An asparagine in a loop of the target, flanked by an arginine and a glycine, was the most distinctive residue of this site, drawing contacts from both chains of the starting antibody Fv. The target was septation protein SpoVG from Candidatus Omnitrophota, and the site also took in neighboring strands and a helix. All structures and binding changes described here were computed, not measured.

Target sequence: MSFEIKVNRIHRLDPQIRNIKAFADIEISGAILVKGLQVLDGRNGLFVSMPRQKGKDNKWYETVRTMTPEAKDKVMSVVLEAYEAKTSE

Starting Fv: VH: EVQLVQSGAEVKKPGSSVKVSCKASGYLFRYYRLSWVRQAPGQGLEWMGEINLQRGKTYYAQKFQGRVTITADESTSTAYMELSSLRSEDTAVYYCARDLYDEDYFAYWGQGTLVTVSS VL: NFMLTQPHSVSESPGKTVTISCTRSSGSFGDYDVQWYQQRPGSAPTTVIYREDFRASGVPDRFSGSIDSSSNSASLTISGLKTEDEADYYCQSTDDSTELMVFGGGTKLTVL

Predicted complex (target, then binder):
């Protein structure tokens, strides 16, 4: 199954005190926009967190999730490459 | 596509060391942890340790602490596992495997490297 | 430190259903905290189930996984057994406190 993922928008956060480094929106095959991914600096390094919503029980629930390791790799690669790109972009 | 390509089989004498390589391609090498897992003939899988390039940290199973060293070279996207003071019990197939960050499963495996320790 | 215990071997006839268990010795399985690998002779392991019950790409829907919290065990269930399913199966989990990974001892599935 072939699908394309590219970053629609990335918003880097100035504060260096928080573990949230950026928000990202991605396009899936030019047809679906997924908003609110996060670049996080966790205890094992930078990774990409899928959008989440707080439920009535005060727990966080993913609203979008990848169903294959291949899809997860694509999301991580495109978002982290965009995050690490030079600021001239 | 993700590929992990390991170095070839080795025959070693007891007391020596072996260094197995694992060249990665098809993904952003530094953002994923890479583990080494071995399997003695007729035996199960045994996790040896991992390297986290972003944090510059390695973790080793207690059984191998002091004998195993896991390193990596980002410029060549290659990880290495060195096992010292080899014994006949170290005869095994050695695999590298890549996990997905905080989901902790091995989606991709190298082809395996047979290390035979015999006198 | 914990161990994962699997039966050494299981066998069943083509077309039938088999369940392979994986019991954690201490602490509880976390949510989605079990993976299953298939290994055929002479080959590297391949993932069949990850995060408790998700099938890896290309794995038939006759493979399924579950965790039973009350017994602190995980299960891999293979229905409609085929001779090609004959392999060794390993469960795997992570020690959350140390980030060390643990494999079960493996189960040899024979399809008679």
């Amino acid at each position: 199954m072939s699908f394309e993922i590219k970053v629609n928008r990335i918003h880097r956060l100035d504060p260096q005190i928080r573990n949230i480094k950026a928000f990202a929106d991605i396009e899936i095959s030019g047809a679906i926009l997924v908003k609110g991914l996060q670049v996080l600096d966790g205890r094992n390094g930078l990774f990409v967190s899928m959008p989440r919503q707080k439920g009535k029980d005060n727990k966080w629930y993913e609203t979008v999730r990848t169903m294959t390791p291949e899809a997860k790799d694509k999301v991580m690669s495109v978002v982290l490459e965009a995050y690490e790109a030079k600021t001239s972009e | 596509e993700v590929q992990l390509v390991q170095s070839g089989a080795e025959v070693k004498k007891p007391g020596s060391s072996v260094k197995v390589s694992c060249k990665a391609s098809g993904y952003l090498f530094r953002y994923y942890r890479l583990s080494w897992v071995r399997q003695a003939p007729g035996q199960g899988l045994e996790w040896m340790g991992e390297i986290n390039l972003q944090r510059g940290k390695t973790y080793y199973a207690q059984k191998f602490q002091g004998r195993v060293t896991i390193t990596a070279d980002e410029s060549t996207s290659t990880a290495y596992m060195e096992l010292s003071s080899l014994r006949s019990e170290d005869t095994a197939v050695y695999y590298c495997a890549r996990d997905l960050y905080d989901e902790d499963y091995f989606a991709y495996w190298g082809q395996g490297t047979l290390v035979t320790v015999s006198s | 430190n914990f161990m994962l215990t699997q039966p050494h071997s299981v066998s069943e006839s083509p077309g039938k259903t088999v369940t392979i268990s994986c019991t954690r010795s201490s602490g509880s399985f976390g949510d989605y905290d079990v993976q299953w690998y298939q290994q055929r002779p002479g080959s590297a392991p391949t993932t069949v189930i990850y995060r408790e019950d998700f099938r890896a790409s290309g794995v038939p829907d006759r493979f399924s996984g579950s965790i039973d919290s009350s017994s602190n065990s995980a299960s891999l269930t293979i229905s409609g057994l085929k001779t090609e399913d004959e392999a060794d199966y390993y469960c795997q989990s992570t020690d959350d406190s140390t980030e060390l990974m643990v494999f079960g001892g493996g189960t040899k599935l024979t399809v008679l």

Numbering runs sequentially along each chain. Binder residues are marked heavy or light, and unmarked residues belong to the target.

## Design 1: CDR-H1 and CDR-L2

Following heavy Arg30Phe, Tyr31Ala and Arg33Gly with light Arg51Thr, predicted binding fell far below that of the starting Fv, which remained the current lead. Heavy Tyr31 had lain against Leu46 and Leu80 and hydrogen-bonded to Glu84, whereas the arginines had made only marginal or like-charge contacts. Losing the ring was a plausible cause, although no reliable complex emerged.

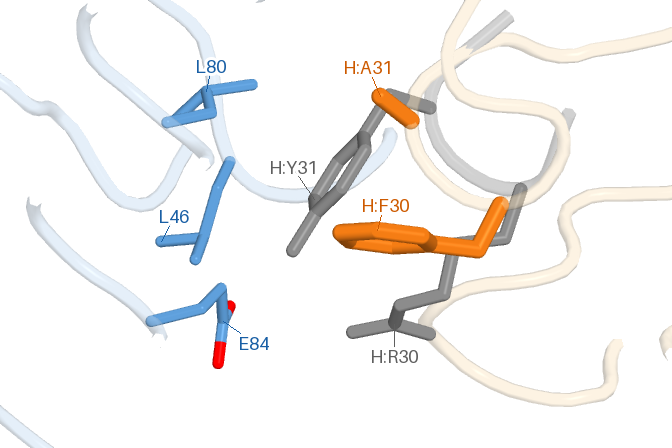
Heavy Tyr31Ala and Arg30Phe, with old side chains in gray, new ones in orange, and target Leu46, Leu80 and Glu84 in blue. Throughout, dashed lines are the polar contacts of just the one model drawn; some don't hold up in repeat predictions, and the text doesn't count them.

## Design 2: Heavy position 101

With heavy Tyr101Pro in place, the Fv was predicted to bind better and became the current lead. The tyrosine had hydrogen-bonded to the backbone of Asn44 and Gly45. Proline kept the packing against Asn44 and Phe47, added Met76, and bonded to Asn44 through its own backbone. Its compact, rigid ring may have suited this partly nonpolar surface enough to offset losses elsewhere, including heavy Glu103's salt bridge to Lys72.

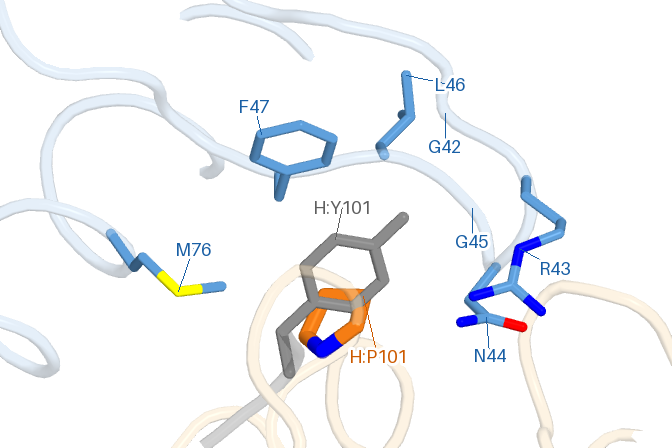
Heavy Tyr101Pro with target Asn44, Phe47 and Met76.

## Design 3: Heavy position 52

Engineered into the current lead, heavy Asn52Tyr roughly preserved modelled binding and was not kept. A hydrogen bond to the Asn44 backbone gave way to packing on that residue. Heavy Tyr59 gained a bond to Asn44 while heavy Arg33 and Arg55 stopped packing there, suggesting an even trade.

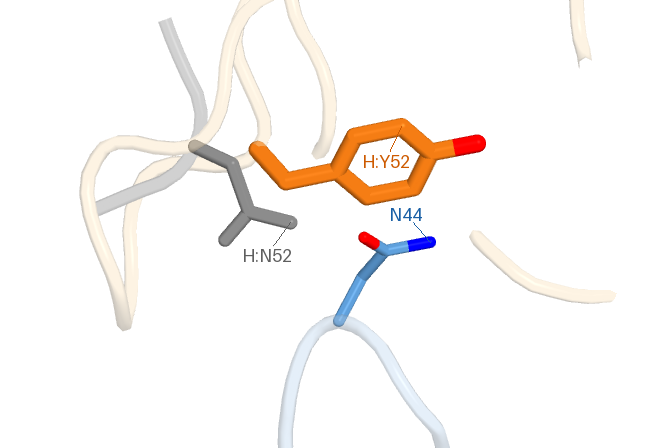
Heavy Asn52Tyr with target Asn44.

## Design 4: CDR-H3 and CDR-L3

Introduced together, heavy Arg98Ser and Tyr108Arg with light Asp96Lys lowered predicted affinity and were dropped. The salt bridge to Asp73 passed from heavy position 98 to 108, which lost its contact with Pro69. Light Asp96 had paired with Arg43, but lysine only grazed it, as might be expected of two positive side chains.

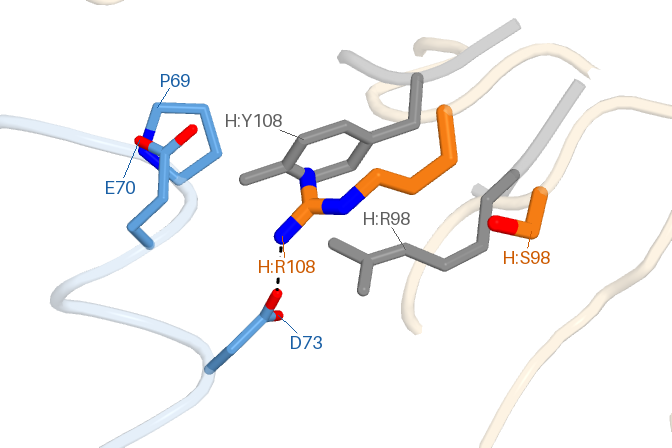
Heavy Tyr108Arg and Arg98Ser with target Pro69, Glu70 and Asp73.

## Design 5: CDR-H1, CDR-H2 and light framework

The computed effect of heavy Tyr31Arg and Gln54Ser with light Tyr50Leu was strongly unfavorable, and the current lead stood. The new side chains could not be placed with confidence. Heavy Tyr31 had covered Leu80, and heavy Gln54 had bonded to the Leu46 backbone, which serine may be too short to reach. Light Tyr50 had only brushed Met67.

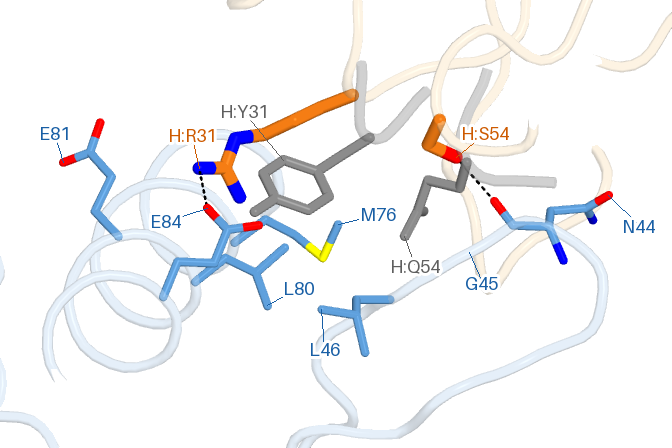
Heavy Tyr31Arg and Gln54Ser with target Gly45, Leu46, Leu80 and Glu84.

## Design 6: All three heavy loops

After heavy Arg33His, Gln54Glu, Asp102Gly and Tyr105Trp, predicted binding was severely impaired, and none was retained. The model gave no dependable arrangement. Glycine could not reproduce heavy Asp102's salt bridge to Lys72, and glutamate lacks the amide donor that heavy Gln54 may have offered the Leu46 backbone.

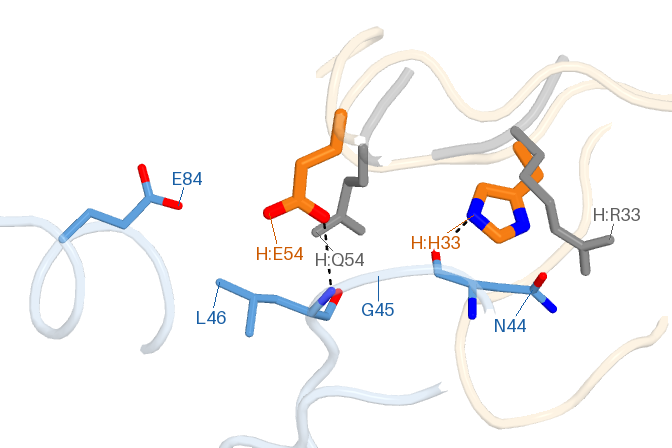
Heavy Gln54Glu and Arg33His with target Asn44, Gly45 and Leu46.

## Design 7: CDR-H1, CDR-H3 and CDR-L2

Carrying heavy Tyr32Lys, Arg98Lys and Tyr108Arg with light Phe54Trp, the Fv was expected to bind far worse and was set aside. Heavy Tyr32 and Arg98 had held Asp73 by a hydrogen bond and a salt bridge. The new geometry was uncertain, but extra positive charge apparently could not substitute for those partners.

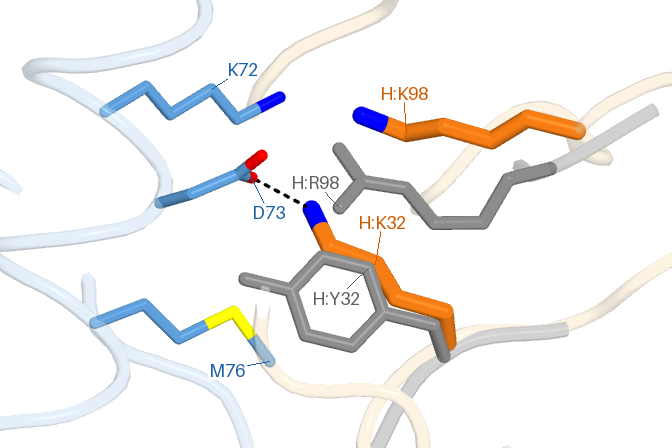
Heavy Tyr32Lys and Arg98Lys with target Lys72, Asp73 and Met76.

## Design 8: CDR-H2 and CDR-L2

Built into the current lead, heavy Gln54Ile and Arg55His with light Arg51Gln greatly loosened modelled binding and were discarded. Heavy Arg55 had paired with Asp41 and bonded to the backbone of Gly42 and Arg43, while heavy Gln54 held Leu46. Isoleucine and the shorter, mostly neutral histidine probably could not sustain this network, though no trustworthy structure showed it.

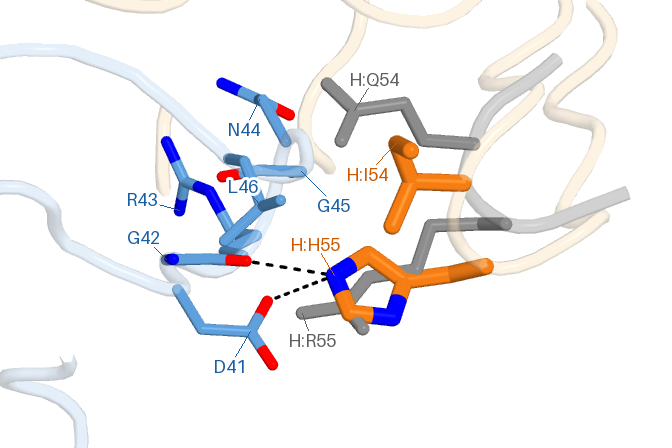
Heavy Arg55His and Gln54Ile with target Asp41 through Leu46.

## Design 9: Aromatic swaps

Heavy Tyr31Trp, Tyr32Phe and Tyr108His with light Ser57Phe gave a much lower predicted affinity, leaving the current lead unchanged. The swaps removed the hydroxyls of heavy Tyr31 and Tyr32, residues that had hydrogen-bonded to Glu84 and Asp73. Added bulk could also have interfered, and the model was too uncertain to separate these explanations.

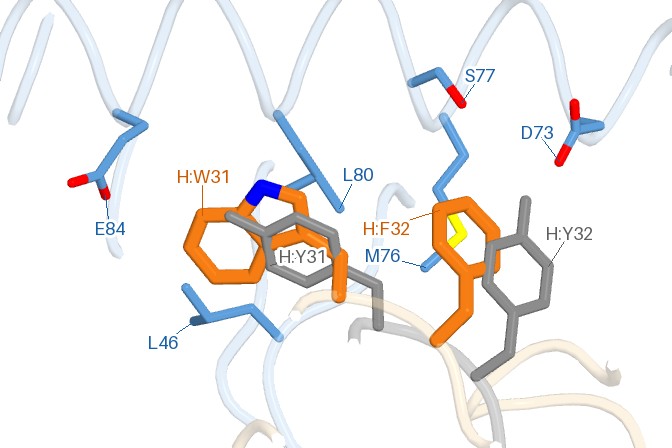
Heavy Tyr31Trp and Tyr32Phe with target Asp73, Met76, Leu80 and Glu84.

## Design 10: Heavy position 32

The predicted effect of heavy Tyr32Ser alone was unfavorable, so tyrosine stayed. Serine lost both the Asp73 hydrogen bond and the packing against Asp73 and Met76, and heavy Glu103's regained salt bridge to Lys72 did not compensate. The position appeared to need the ring's reach and surface.

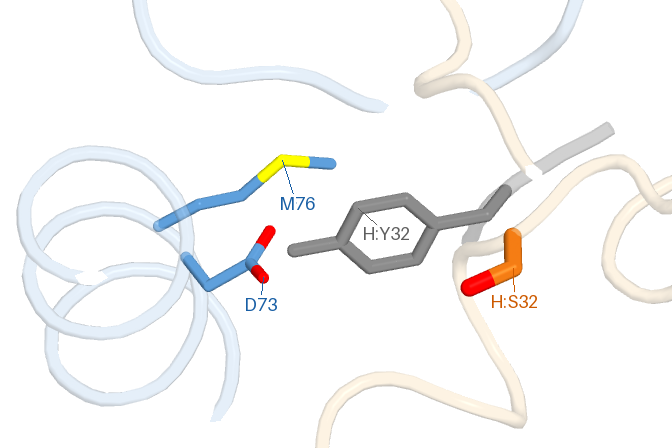
Heavy Tyr32Ser with target Asp73 and Met76.

## Design 11: CDR-H1, CDR-L2 and light framework

Following heavy Leu28Glu with light Tyr50Ser and Ser57Arg, computed binding weakened, and the swaps were dropped. Heavy Leu28 had rested on Ser77 and Glu81, whereas glutamate brought a probably repulsive charge near Glu81. Light Ser50 made no stable contact, and light Arg57 lay against Thr68 as serine had.

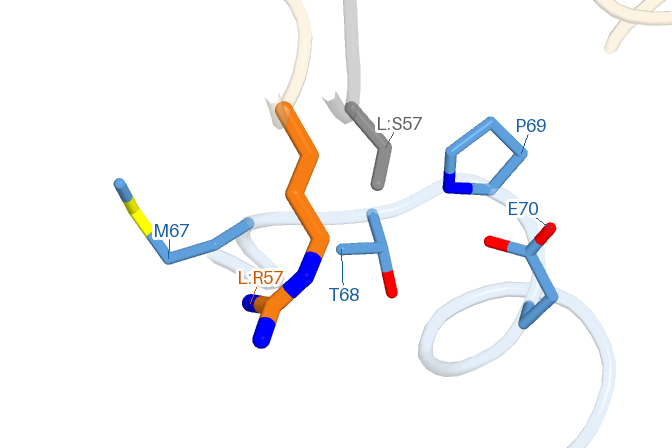
Light Ser57Arg with target Met67 through Glu70.

## Design 12: CDR-H3, CDR-L2 and CDR-L3

With heavy Leu100Ser and Asp104Tyr plus light Phe54Tyr and Glu99Asp, the Fv was predicted to bind better and became the current lead. Heavy Tyr104 hydrogen-bonded to Arg43 and Asn44, where aspartate had made no lasting contact. The light swaps preserved packing on Arg65 and the Arg43 salt bridge, while heavy position 100 lost touch with Lys72. The new bonds may have helped, but no swap was tested alone.

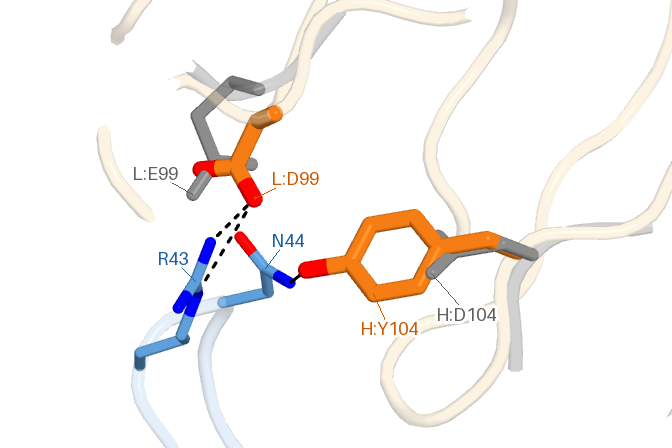
Light Glu99Asp and heavy Asp104Tyr with target Arg43 and Asn44.

## Design 13: CDR-H2, CDR-L2 and CDR-L3

Added to the current lead, heavy Arg55Leu with light Ser57His and Asp99Ala loosened modelled binding, and none was kept. Leucine still touched Asn44 but lost the Asp41 salt bridge and the backbone bonds, and alanine gave up the Arg43 salt bridge. Light His57 kept the Thr68 contact, so the polar losses seemed the likelier cause.

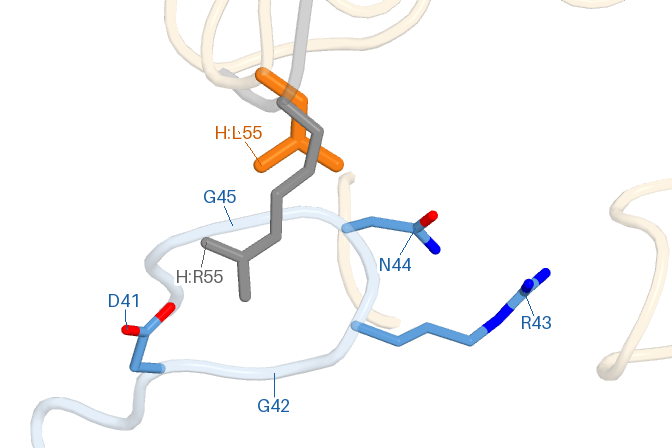
Heavy Arg55Leu with target Asp41 through Gly45.

## Design 14: Light position 94

Introduced alone, light Thr94Tyr improved predicted affinity and was carried forward. Threonine had made no persistent contact, whereas the longer tyrosine hydrogen-bonded to Arg43. This apparently outweighed the loss of heavy Arg30's salt bridge to Glu84 and heavy Tyr31's contact with Met76.

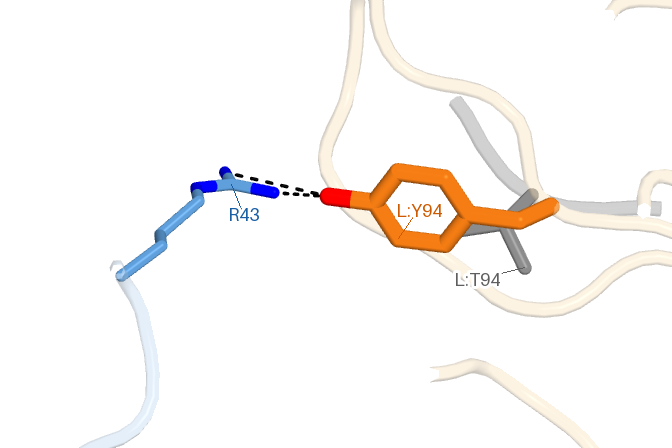
Light Thr94Tyr with target Arg43.

## Design 15: CDR-H1, CDR-H3 and CDR-L3

The computed effect of heavy Arg33Gln and Ala107Pro with light Met101Tyr was favorable, and all were retained. Glutamine kept the packing on Asn44 and added a hydrogen bond, as paired amides readily do. Heavy Pro107 rested on Pro69 as alanine had, and light position 101 still made no stable contact. Elsewhere, heavy Asn52 and Pro101 gained bonds to Asn44 and Lys72, respectively, while heavy Tyr104 and Asp102 lost theirs. No single swap could be credited.

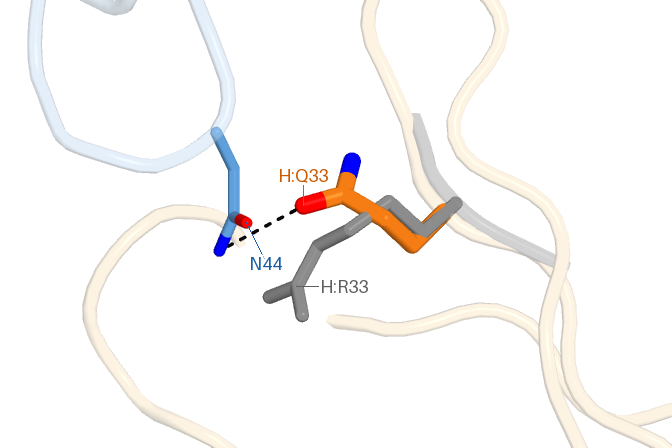
Heavy Arg33Gln with target Asn44.

## What the predictions favored

Design 15 was the best overall, with a confidently modelled interface and far better predicted binding than the starting Fv. It combined the swaps of designs 2, 12, 14 and 15.

Final Fv: VH: EVQLVQSGAEVKKPGSSVKVSCKASGYLFRYYQLSWVRQAPGQGLEWMGEINLQRGKTYYAQKFQGRVTITADESTSTAYMELSSLRSEDTAVYYCARDSPDEYYFPYWGQGTLVTVSS VL: NFMLTQPHSVSESPGKTVTISCTRSSGSFGDYDVQWYQQRPGSAPTTVIYREDYRASGVPDRFSGSIDSSSNSASLTISGLKTEDEADYYCQSYDDSTDLYVFGGGTKLTVL

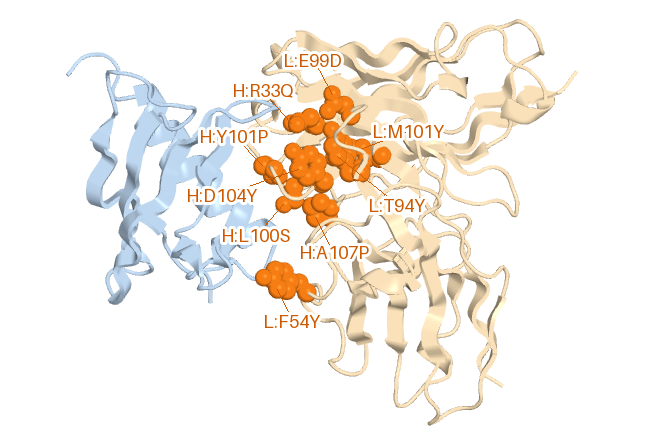
The final complex, with the target pale blue, the binder pale orange and side chains that differ from the start as orange spheres.

Along the target's Asp41 to Leu46 stretch, the predictions favored polar partners: amides at heavy 33, 52 and 54, arginine at heavy 55, and acids at light 96 and 99 facing Arg43. On the helix, they favored tyrosines at heavy 31 and 32, combining packing with hydrogen bonds, supported by heavy Leu28 and by heavy Arg98 opposite Asp73. Single swaps gave the clearest support to heavy Tyr32, heavy Pro101 and light Tyr94, although the last no longer showed its Arg43 bond in the final model.

The changes to avoid, inferred mostly from combined swaps, were replacing heavy Tyr31, Tyr32, Gln54, Arg55 or Arg98, removing the acids beside Arg43, and placing a negative charge next to Glu81.